# An antibody Fv against a Bacteroidales SH3 domain-containing protein

The starting design is an antibody Fv that meets its target, an SH3 domain-containing protein from Bacteroidales, mainly through the light chain.

Target: MEALLTVAFFLLFTNIKLIRKMAIYIVNTQSSNLNVRKEPNTSCDIIGKLAKGTEVEVSSINNGWGTISFNGQTGYVSADYLKLKEVSDDALDALKF

Starting design: VH: EVQLVQSGAEVKKPGASVKVSCKASGFTFTDYSMHWVRQRPGQGLEWIGWINTNNGDTMFDPKFQGKARITVDASISTAYLELSRLRSDDTAVYYCSRGNGGYWGQGTLVTVSS VL: AVVMTQTPLSLPVTLGQPASISCKSSQSFDEDNDDYGVNWFQQRPGQSPKRLIYLVSDRDSGVPDRFSGSGSGTDFTLKISRVEAEDLGVYYCWQGVNDPYTFGQGTKLEIK

Co-folded model of the target and the binder:
Amino acid sequence: MEALLTVAFFLLFTNIKLIRKMAIYIVNTQSSNLNVRKEPNTSCDIIGKLAKGTEVEVSSINNGWGTISFNGQTGYVSADYLKLKEVSDDALDALKF
Amino acid sequence: EVQLVQSGAEVKKPGASVKVSCKASGFTFTDYSMHWVRQRPGQGLEWIGWINTNNGDTMFDPKFQGKARITVDASISTAYLELSRLRSDDTAVYYCSRGNGGYWGQGTLVTVSS
Amino acid sequence: AVVMTQTPLSLPVTLGQPASISCKSSQSFDEDNDDYGVNWFQQRPGQSPKRLIYLVSDRDSGVPDRFSGSGSGTDFTLKISRVEAEDLGVYYCWQGVNDPYTFGQGTKLEIK
Repeated sequence: MEALLTVAFFLLFTNIKLIRKMAIYIVNTQSSNLNVRKEPNTSCDIIGKLAKGTEVEVSSINNGWGTISFNGQTGYVSADYLKLKEVSDDALDALKF
Repeated sequence: EVQLVQSGAEVKKPGASVKVSCKASGFTFTDYSMHWVRQRPGQGLEWIGWINTNNGDTMFDPKFQGKARITVDASISTAYLELSRLRSDDTAVYYCSRGNGGYWGQGTLVTVSS
Repeated sequence: AVVMTQTPLSLPVTLGQPASISCKSSQSFDEDNDDYGVNWFQQRPGQSPKRLIYLVSDRDSGVPDRFSGSGSGTDFTLKISRVEAEDLGVYYCWQGVNDPYTFGQGTKLEIK
């Protein structure tokens, strides 16, 4: 009984974290493009730009920087200008028995 | 909702230290930098520095290096500003702010009586 | 450090009329908006600062459309198309492009 409940809580917790990591974010600027940076800072090269409303998969957020894959390489975008898209039916299906 | 709630007003003598707190709620604390801003009486806003709330790295305006120290306690979602060797011209309101200024604390008045 | 120079420092206005505040930076910024960019803050008497404009020209949520930001390079402008009584206070430009981040001196908007 207790071991089954522990496994169920672990799976739920893991799936919630995975959903957050795998979730799509939307570029939430009013009109401006969002820079994609080579490093998680404003002192490095800009490697690209994302238009308002662009959907992007963010693997992690740290110190206000979201990590993305951009043109086959790791890029960084300011999380201050991202909005989490609603959880998809596919993510909900991952929680079913 | 995002909230930044700062500690209450402080009165200090010259030469003392003070530690102002900024408790965050409504967001994942370690995802965003925390910034501190000074406003002396009748003066404009002055940026002090930021802290990476995940790893503790800091950046300061040079005029605050050696005067200001910024720390965090992520377990209680709280950032701190410590000011040392207080002088009368350190009398100011001190604000915390998240990231690029989208959210601000209510400010903390620190008074240093000469 | 990048110096942000505001003009005017005091701006008396008549309610219902336009207002314009200039901010000039000591360094040219990229024509594309930076991640932290150039922001404008409003501080009403006795209150904390509030962000109005981010990334040079984007209005924050809940900011009336009578506020607009523009600029590039070294020259940035905040405009209020029709000043209302609630707009009185001090306005600061700010750059978050290069450490250390810096504010302009502030522009006090007050009734003529």

Numbering runs sequentially along each chain. Residues marked heavy or light belong to the antibody, and all others to the target. Acidic CDR-L1 faces Arg37 and Lys49, CDR-L2 lies along Gln30 to Ser32, and CDR-L3 reaches Thr42. The heavy loops cover Ile61 to Gly64 and Ala79 to Tyr81.

All structures and effects here come from computation, not experiment. Each candidate is compared with the template, the best design so far.

## CDR-L1 and the surrounding loops

Problem: What does heavy Y32Q with light D35L do? Heavy Tyr32 rests on Ala79. Light Asp35 forms a salt bridge with Arg37, hydrogen-bonds to Asn35 and Tyr81, and packs against Thr42 and Trp65.

Solution: Predicted affinity is lower, and the candidate cannot be placed reliably. Leucine cannot pair with Arg37, though losing the heavy-chain ring may also matter.

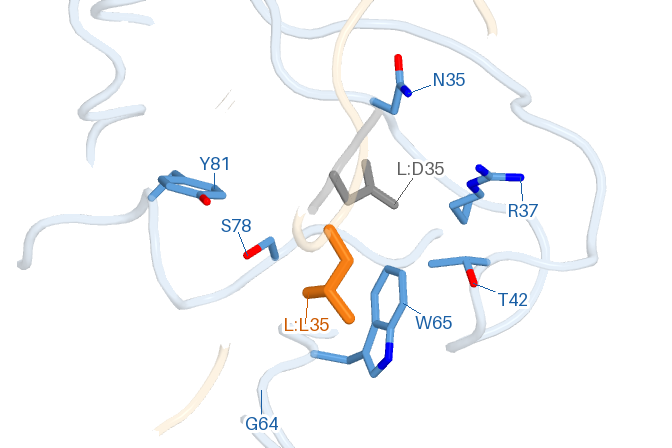
Light D35L near target Asn35, Arg37 and Tyr81, with the old side chain gray, the new one orange and target residues blue. Here and below, any dashes link polar atoms that lie close in one sampled model; the description keeps to bonds found in a majority of the models.

Problem: How does light D35E/L55W fare? Light Asp35 pairs with Arg37, while light Leu55 lies against Ser32 and Tyr81.

Solution: The candidate has lower predicted affinity and an uncertain pose. Glutamate keeps the charge but may reach too far, or tryptophan may crowd its site.

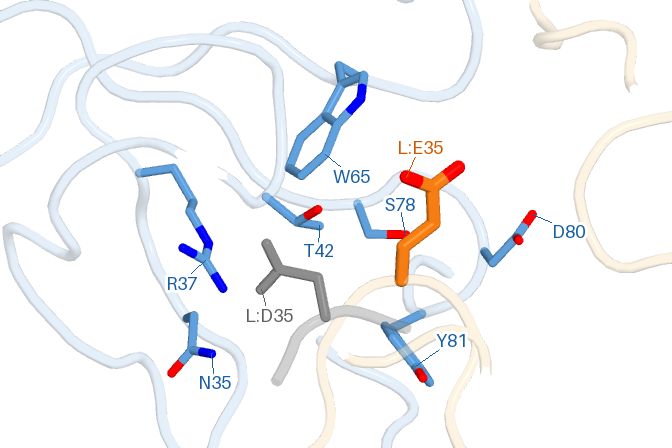
Light D35E near target Asn35, Arg37 and Tyr81.

Problem: What about heavy T28V with light S57G? Heavy Thr28 grazes Arg20, and light Ser57 brushes Gln30 to Ser32.

Solution: Predicted affinity is essentially unchanged, so the template stays. Heavy Val28 still grazes Arg20, light Gly57 brushes only Gln30, and light Asp32 stops packing on Lys49. These contacts seem to contribute little.

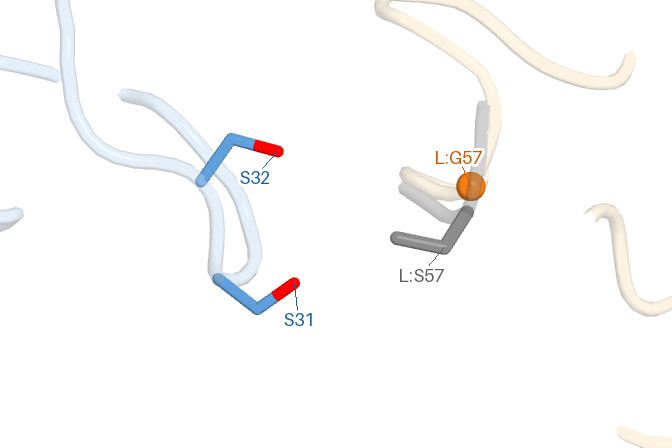
Light S57G beside target Ser31 and Ser32.

Problem: What follows from light D35Y/L55T, again replacing the partner of Arg37 and the leucine against Ser32 and Tyr81?

Solution: Predicted affinity is lower, with no dependable pose. Tyrosine removes the charge and threonine offers less nonpolar surface, so either could be responsible.

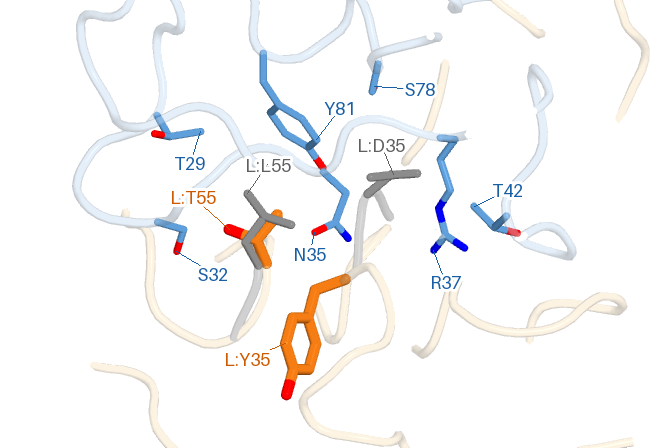
Light D35Y/L55T laid onto the template's pose, near target Ser32, Arg37 and Tyr81.

Problem: What happens with heavy N54I and light D34S? Heavy Asn54 packs against Asn62, and light Asp34 also forms a salt bridge with Arg37.

Solution: The result is lower predicted affinity and an unresolved pose. Serine cannot supply the salt bridge, a plausible cause that is not separated from the isoleucine's effect.

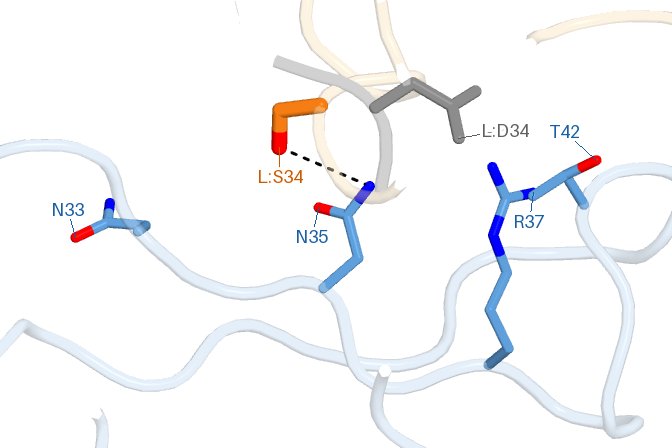
Light D34S near target Asn33, Asn35 and Arg37.

## CDR-L2 and CDR-L3

Problem: How does heavy T53N with light D58I compare? Heavy Thr53 skims Asn63, while light Asp58 hydrogen-bonds to the backbone of Gln30 to Ser32 and to both serine side chains.

Solution: Predicted affinity is lower, and no trustworthy pose emerges. Isoleucine's side chain cannot accept hydrogen bonds, which probably leaves this polar loop unsatisfied.

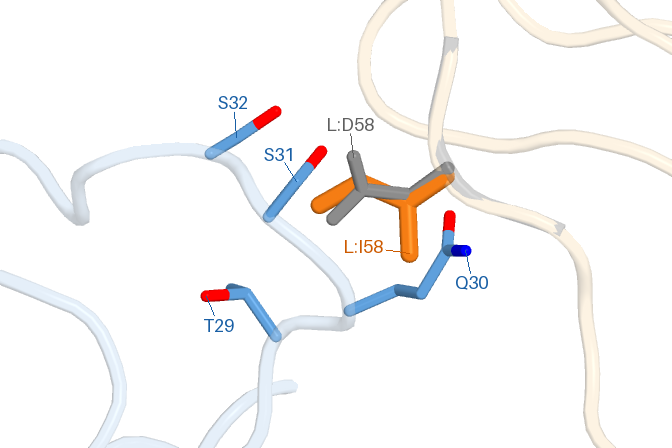
Light D58I laid onto the template's pose, beside target Gln30, Ser31 and Ser32.

Problem: What does light D30P/L55I do? Light Asp30 only brushes Ile46, and light Leu55 packs against Ser32 and Tyr81.

Solution: Predicted affinity is higher, and this candidate becomes the template. Light Ile55 keeps both partners, light Pro30 makes no lasting contact, and heavy Asn54 leaves Asn62. Proline may stiffen CDR-L1, or isoleucine may fit more snugly.

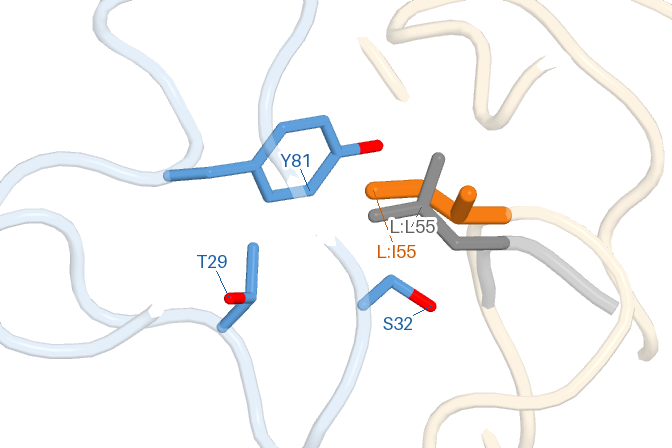
Light L55I beside target Thr29, Ser32 and Tyr81.

Problem: What about light V97M/P100L? Light Val97 hydrogen-bonds to Thr42 through its backbone, while light Pro100 has no lasting target contact.

Solution: With higher predicted affinity, the pair is carried forward. Light Met97 only grazes Thr42 and light Leu100 stays clear of the target. However, the backbones of light Gly96 and Asn98 now bond to Thr42, and heavy Asn100 bonds to Asp80. CDR-L3 may have settled into a more complementary shape.

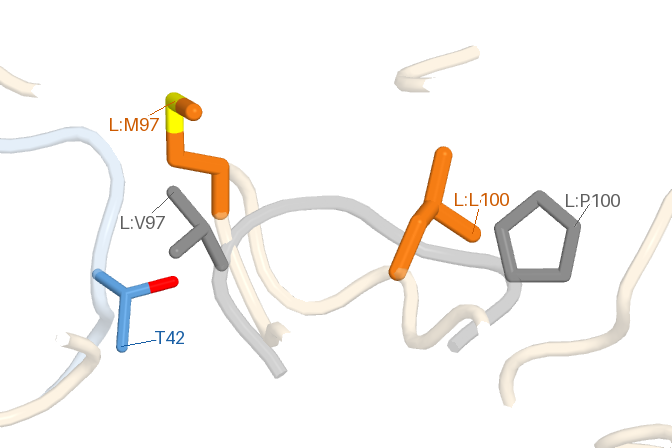
Light V97M/P100L near target Thr42.

Problem: What comes of light N33D/D99N? Light Asn33 now skims Asn35 and Lys49, while light Asp99 packs against Asn41 and hydrogen-bonds to Thr42.

Solution: Predicted affinity is lower. Light Asp33 gains a salt bridge with Arg37, and light Asn99 bonds to Thr42 and Ser43 but leaves Asn41. Another acid may crowd the charges in CDR-L1, or Thr42 may prefer a charged partner.

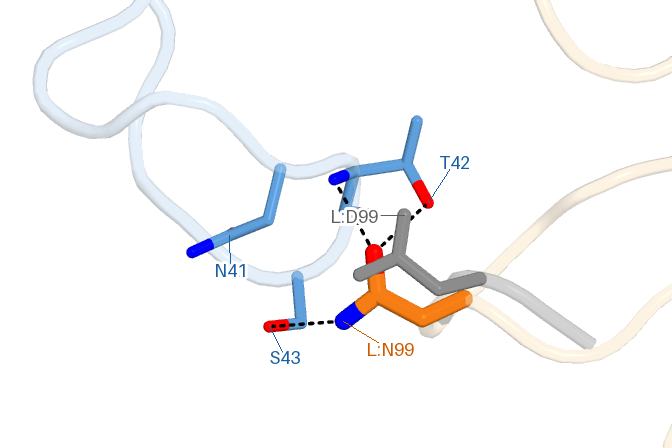
Light D99N beside target Asn41, Thr42 and Ser43.

## Around target Gln30 to Ser32

Problem: How does light N33L/D58K fare? Light Asn33 lies loosely by Asn35 and Lys49, and light Asp58 hydrogen-bonds along Gln30 to Ser32.

Solution: Predicted affinity is far lower, and the pose is uncertain. Like isoleucine earlier, lysine cannot accept the loop's hydrogen bonds, though the leucine may share responsibility.

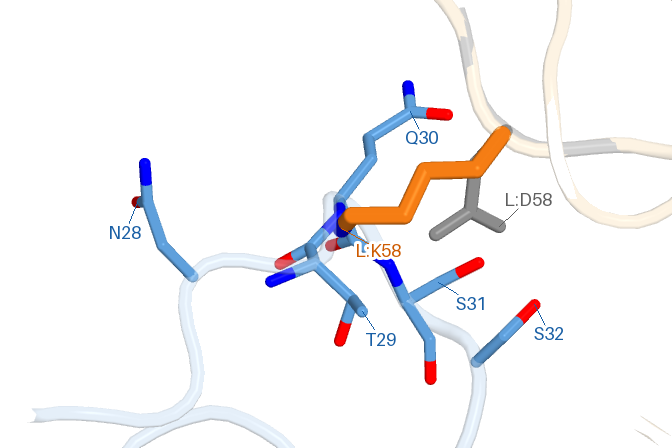
Light D58K laid onto the template's pose, beside target Gln30, Ser31 and Ser32.

Problem: What does light F29Y/S57K do? Light Phe29 makes no persistent target contact, and light Ser57 grazes Gln30 and Ser32.

Solution: This candidate shows higher predicted affinity and becomes the template. Light Lys57 packs against Ser32, and light Asp58 adds packing on Ser31. Closer coverage of the loop may explain the gain, although light Tyr29, still off the target, could help indirectly.

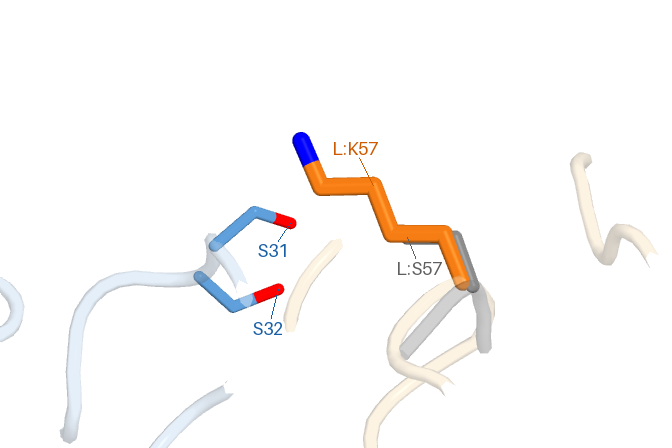
Light S57K beside target Ser31 and Ser32.

Problem: What happens with light R59Y/M97G? Light Arg59 packs against Gln30 and bonds to it through its backbone, while light Met97 grazes Thr42.

Solution: Predicted affinity is much lower, and the pose shifts. Light Tyr59 only brushes Gln30, light Gly97 loses touch, and heavy Asn100 gives up contacts with Asp80 and Tyr81, despite gains elsewhere. A weaker hold on Gln30 or a looser CDR-L3 could be the cause.

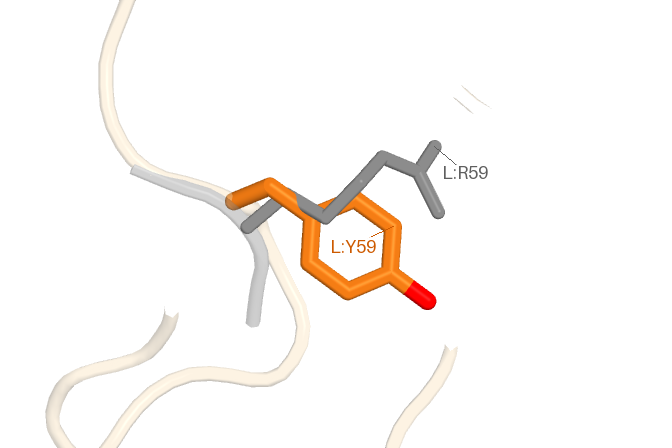
Light R59Y, with the old binder laid onto the new pose and no target residue close enough to draw.

## The heavy loops and the Tyr81 region

Problem: What about heavy S33Y with light E31D? Heavy Ser33 skims Asn63 and Gly64, and light Glu31 skims Ile46 and Lys49.

Solution: The pair gives lower predicted affinity. Heavy Tyr33 packs against Asn63 and Gly64, but light Asp31 loses contact and light Arg59 stops packing on Gln30. The shorter acid may fall short of Lys49, or the ring may nudge the antibody aside.

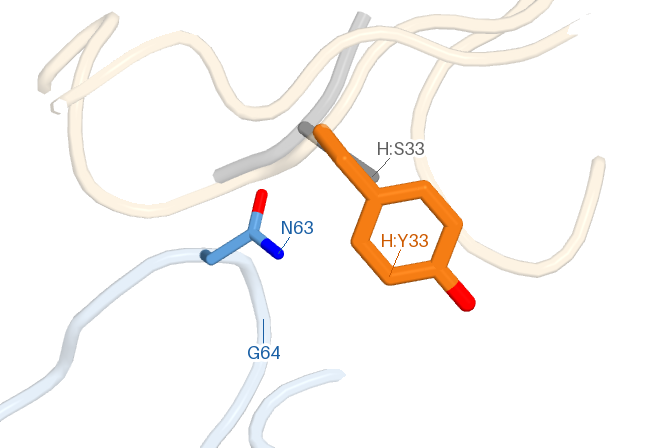
Heavy S33Y beside target Asn63 and Gly64.

Problem: What does light Y54R do alone? This framework tyrosine packs against Thr29 and Tyr81 and hydrogen-bonds to the Gln30 backbone.

Solution: Predicted affinity is far lower. Light Arg54 still touches Tyr81 but bonds to the Asn28 and Asp80 backbones instead. Light Arg51 gains a salt bridge with Asp80, while heavy Asn100 loses Tyr81. The new polar contacts apparently cannot replace a ring spanning two target loops.

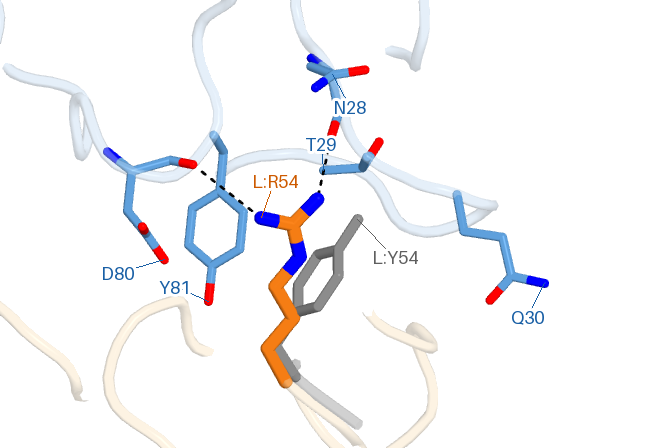
Light Y54R among target Asn28, Thr29, Gln30, Asp80 and Tyr81.

Problem: How does light D35Y fare alone? Light Asp35 pairs with Arg37 and both packs against and bonds to Asn35 and Tyr81.

Solution: Much lower predicted affinity results. Light Tyr35 holds no stable contact, although light Tyr36 now packs against Tyr81. Together with the leucine and glutamate candidates, this suggests that the site needs a short acid.

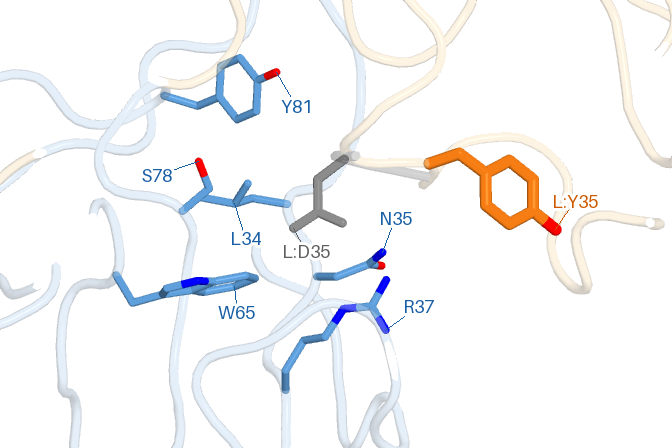
Light D35Y near target Asn35, Arg37 and Tyr81.

Problem: What follows from heavy G99P, where the glycine only grazes Asp80?

Solution: Predicted affinity is higher, and the substitution is kept. Heavy Pro99 makes no lasting contact, but heavy Gly101 takes over the backbone bond to Asp80 from heavy Asn100, which also leaves Tyr81. Light Glu31 and Asp35 gain packing on Ile46 and Leu34, respectively. Proline probably restrains CDR-H3 in a useful shape.

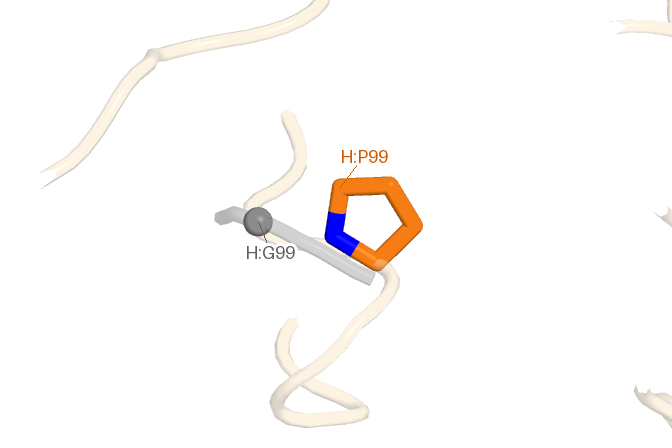
Heavy G99P, with the old binder laid onto the new pose and no target residue close enough to draw.

## The whole interface

The best design carries heavy G99P and light F29Y/D30P/L55I/S57K/V97M/P100L. Its predicted affinity is far higher than at the start, and its interface is confidently modelled.

Final design: VH: EVQLVQSGAEVKKPGASVKVSCKASGFTFTDYSMHWVRQRPGQGLEWIGWINTNNGDTMFDPKFQGKARITVDASISTAYLELSRLRSDDTAVYYCSRPNGGYWGQGTLVTVSS VL: AVVMTQTPLSLPVTLGQPASISCKSSQSYPEDNDDYGVNWFQQRPGQSPKRLIYIVKDRDSGVPDRFSGSGSGTDFTLKISRVEAEDLGVYYCWQGMNDLYTFGQGTKLEIK

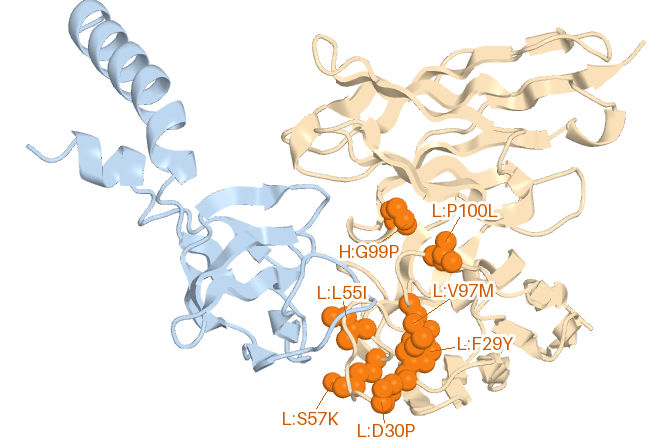
The final complex, with the target pale blue, the binder pale orange and side chains that differ from the start as orange spheres.

The predictions favor an aspartate at light 35, facing Asn35 and Arg37, and a tyrosine at light 54, spanning Thr29 and Tyr81. Single substitutions support both. Paired substitutions suggest keeping light Asp34 for Arg37, light Asp58 as the hydrogen-bond acceptor for Gln30 to Ser32, and light Asp99 for Thr42.

Around these, the models favor a medium aliphatic side chain at light 55, lysine at light 57, and proline at heavy 99, which leaves heavy Arg98 and Gly101 engaging Asp80. They disfavor bulky or nonpolar replacements at light 35 and 58, and giving up the light 54 ring, even for a new salt bridge nearby.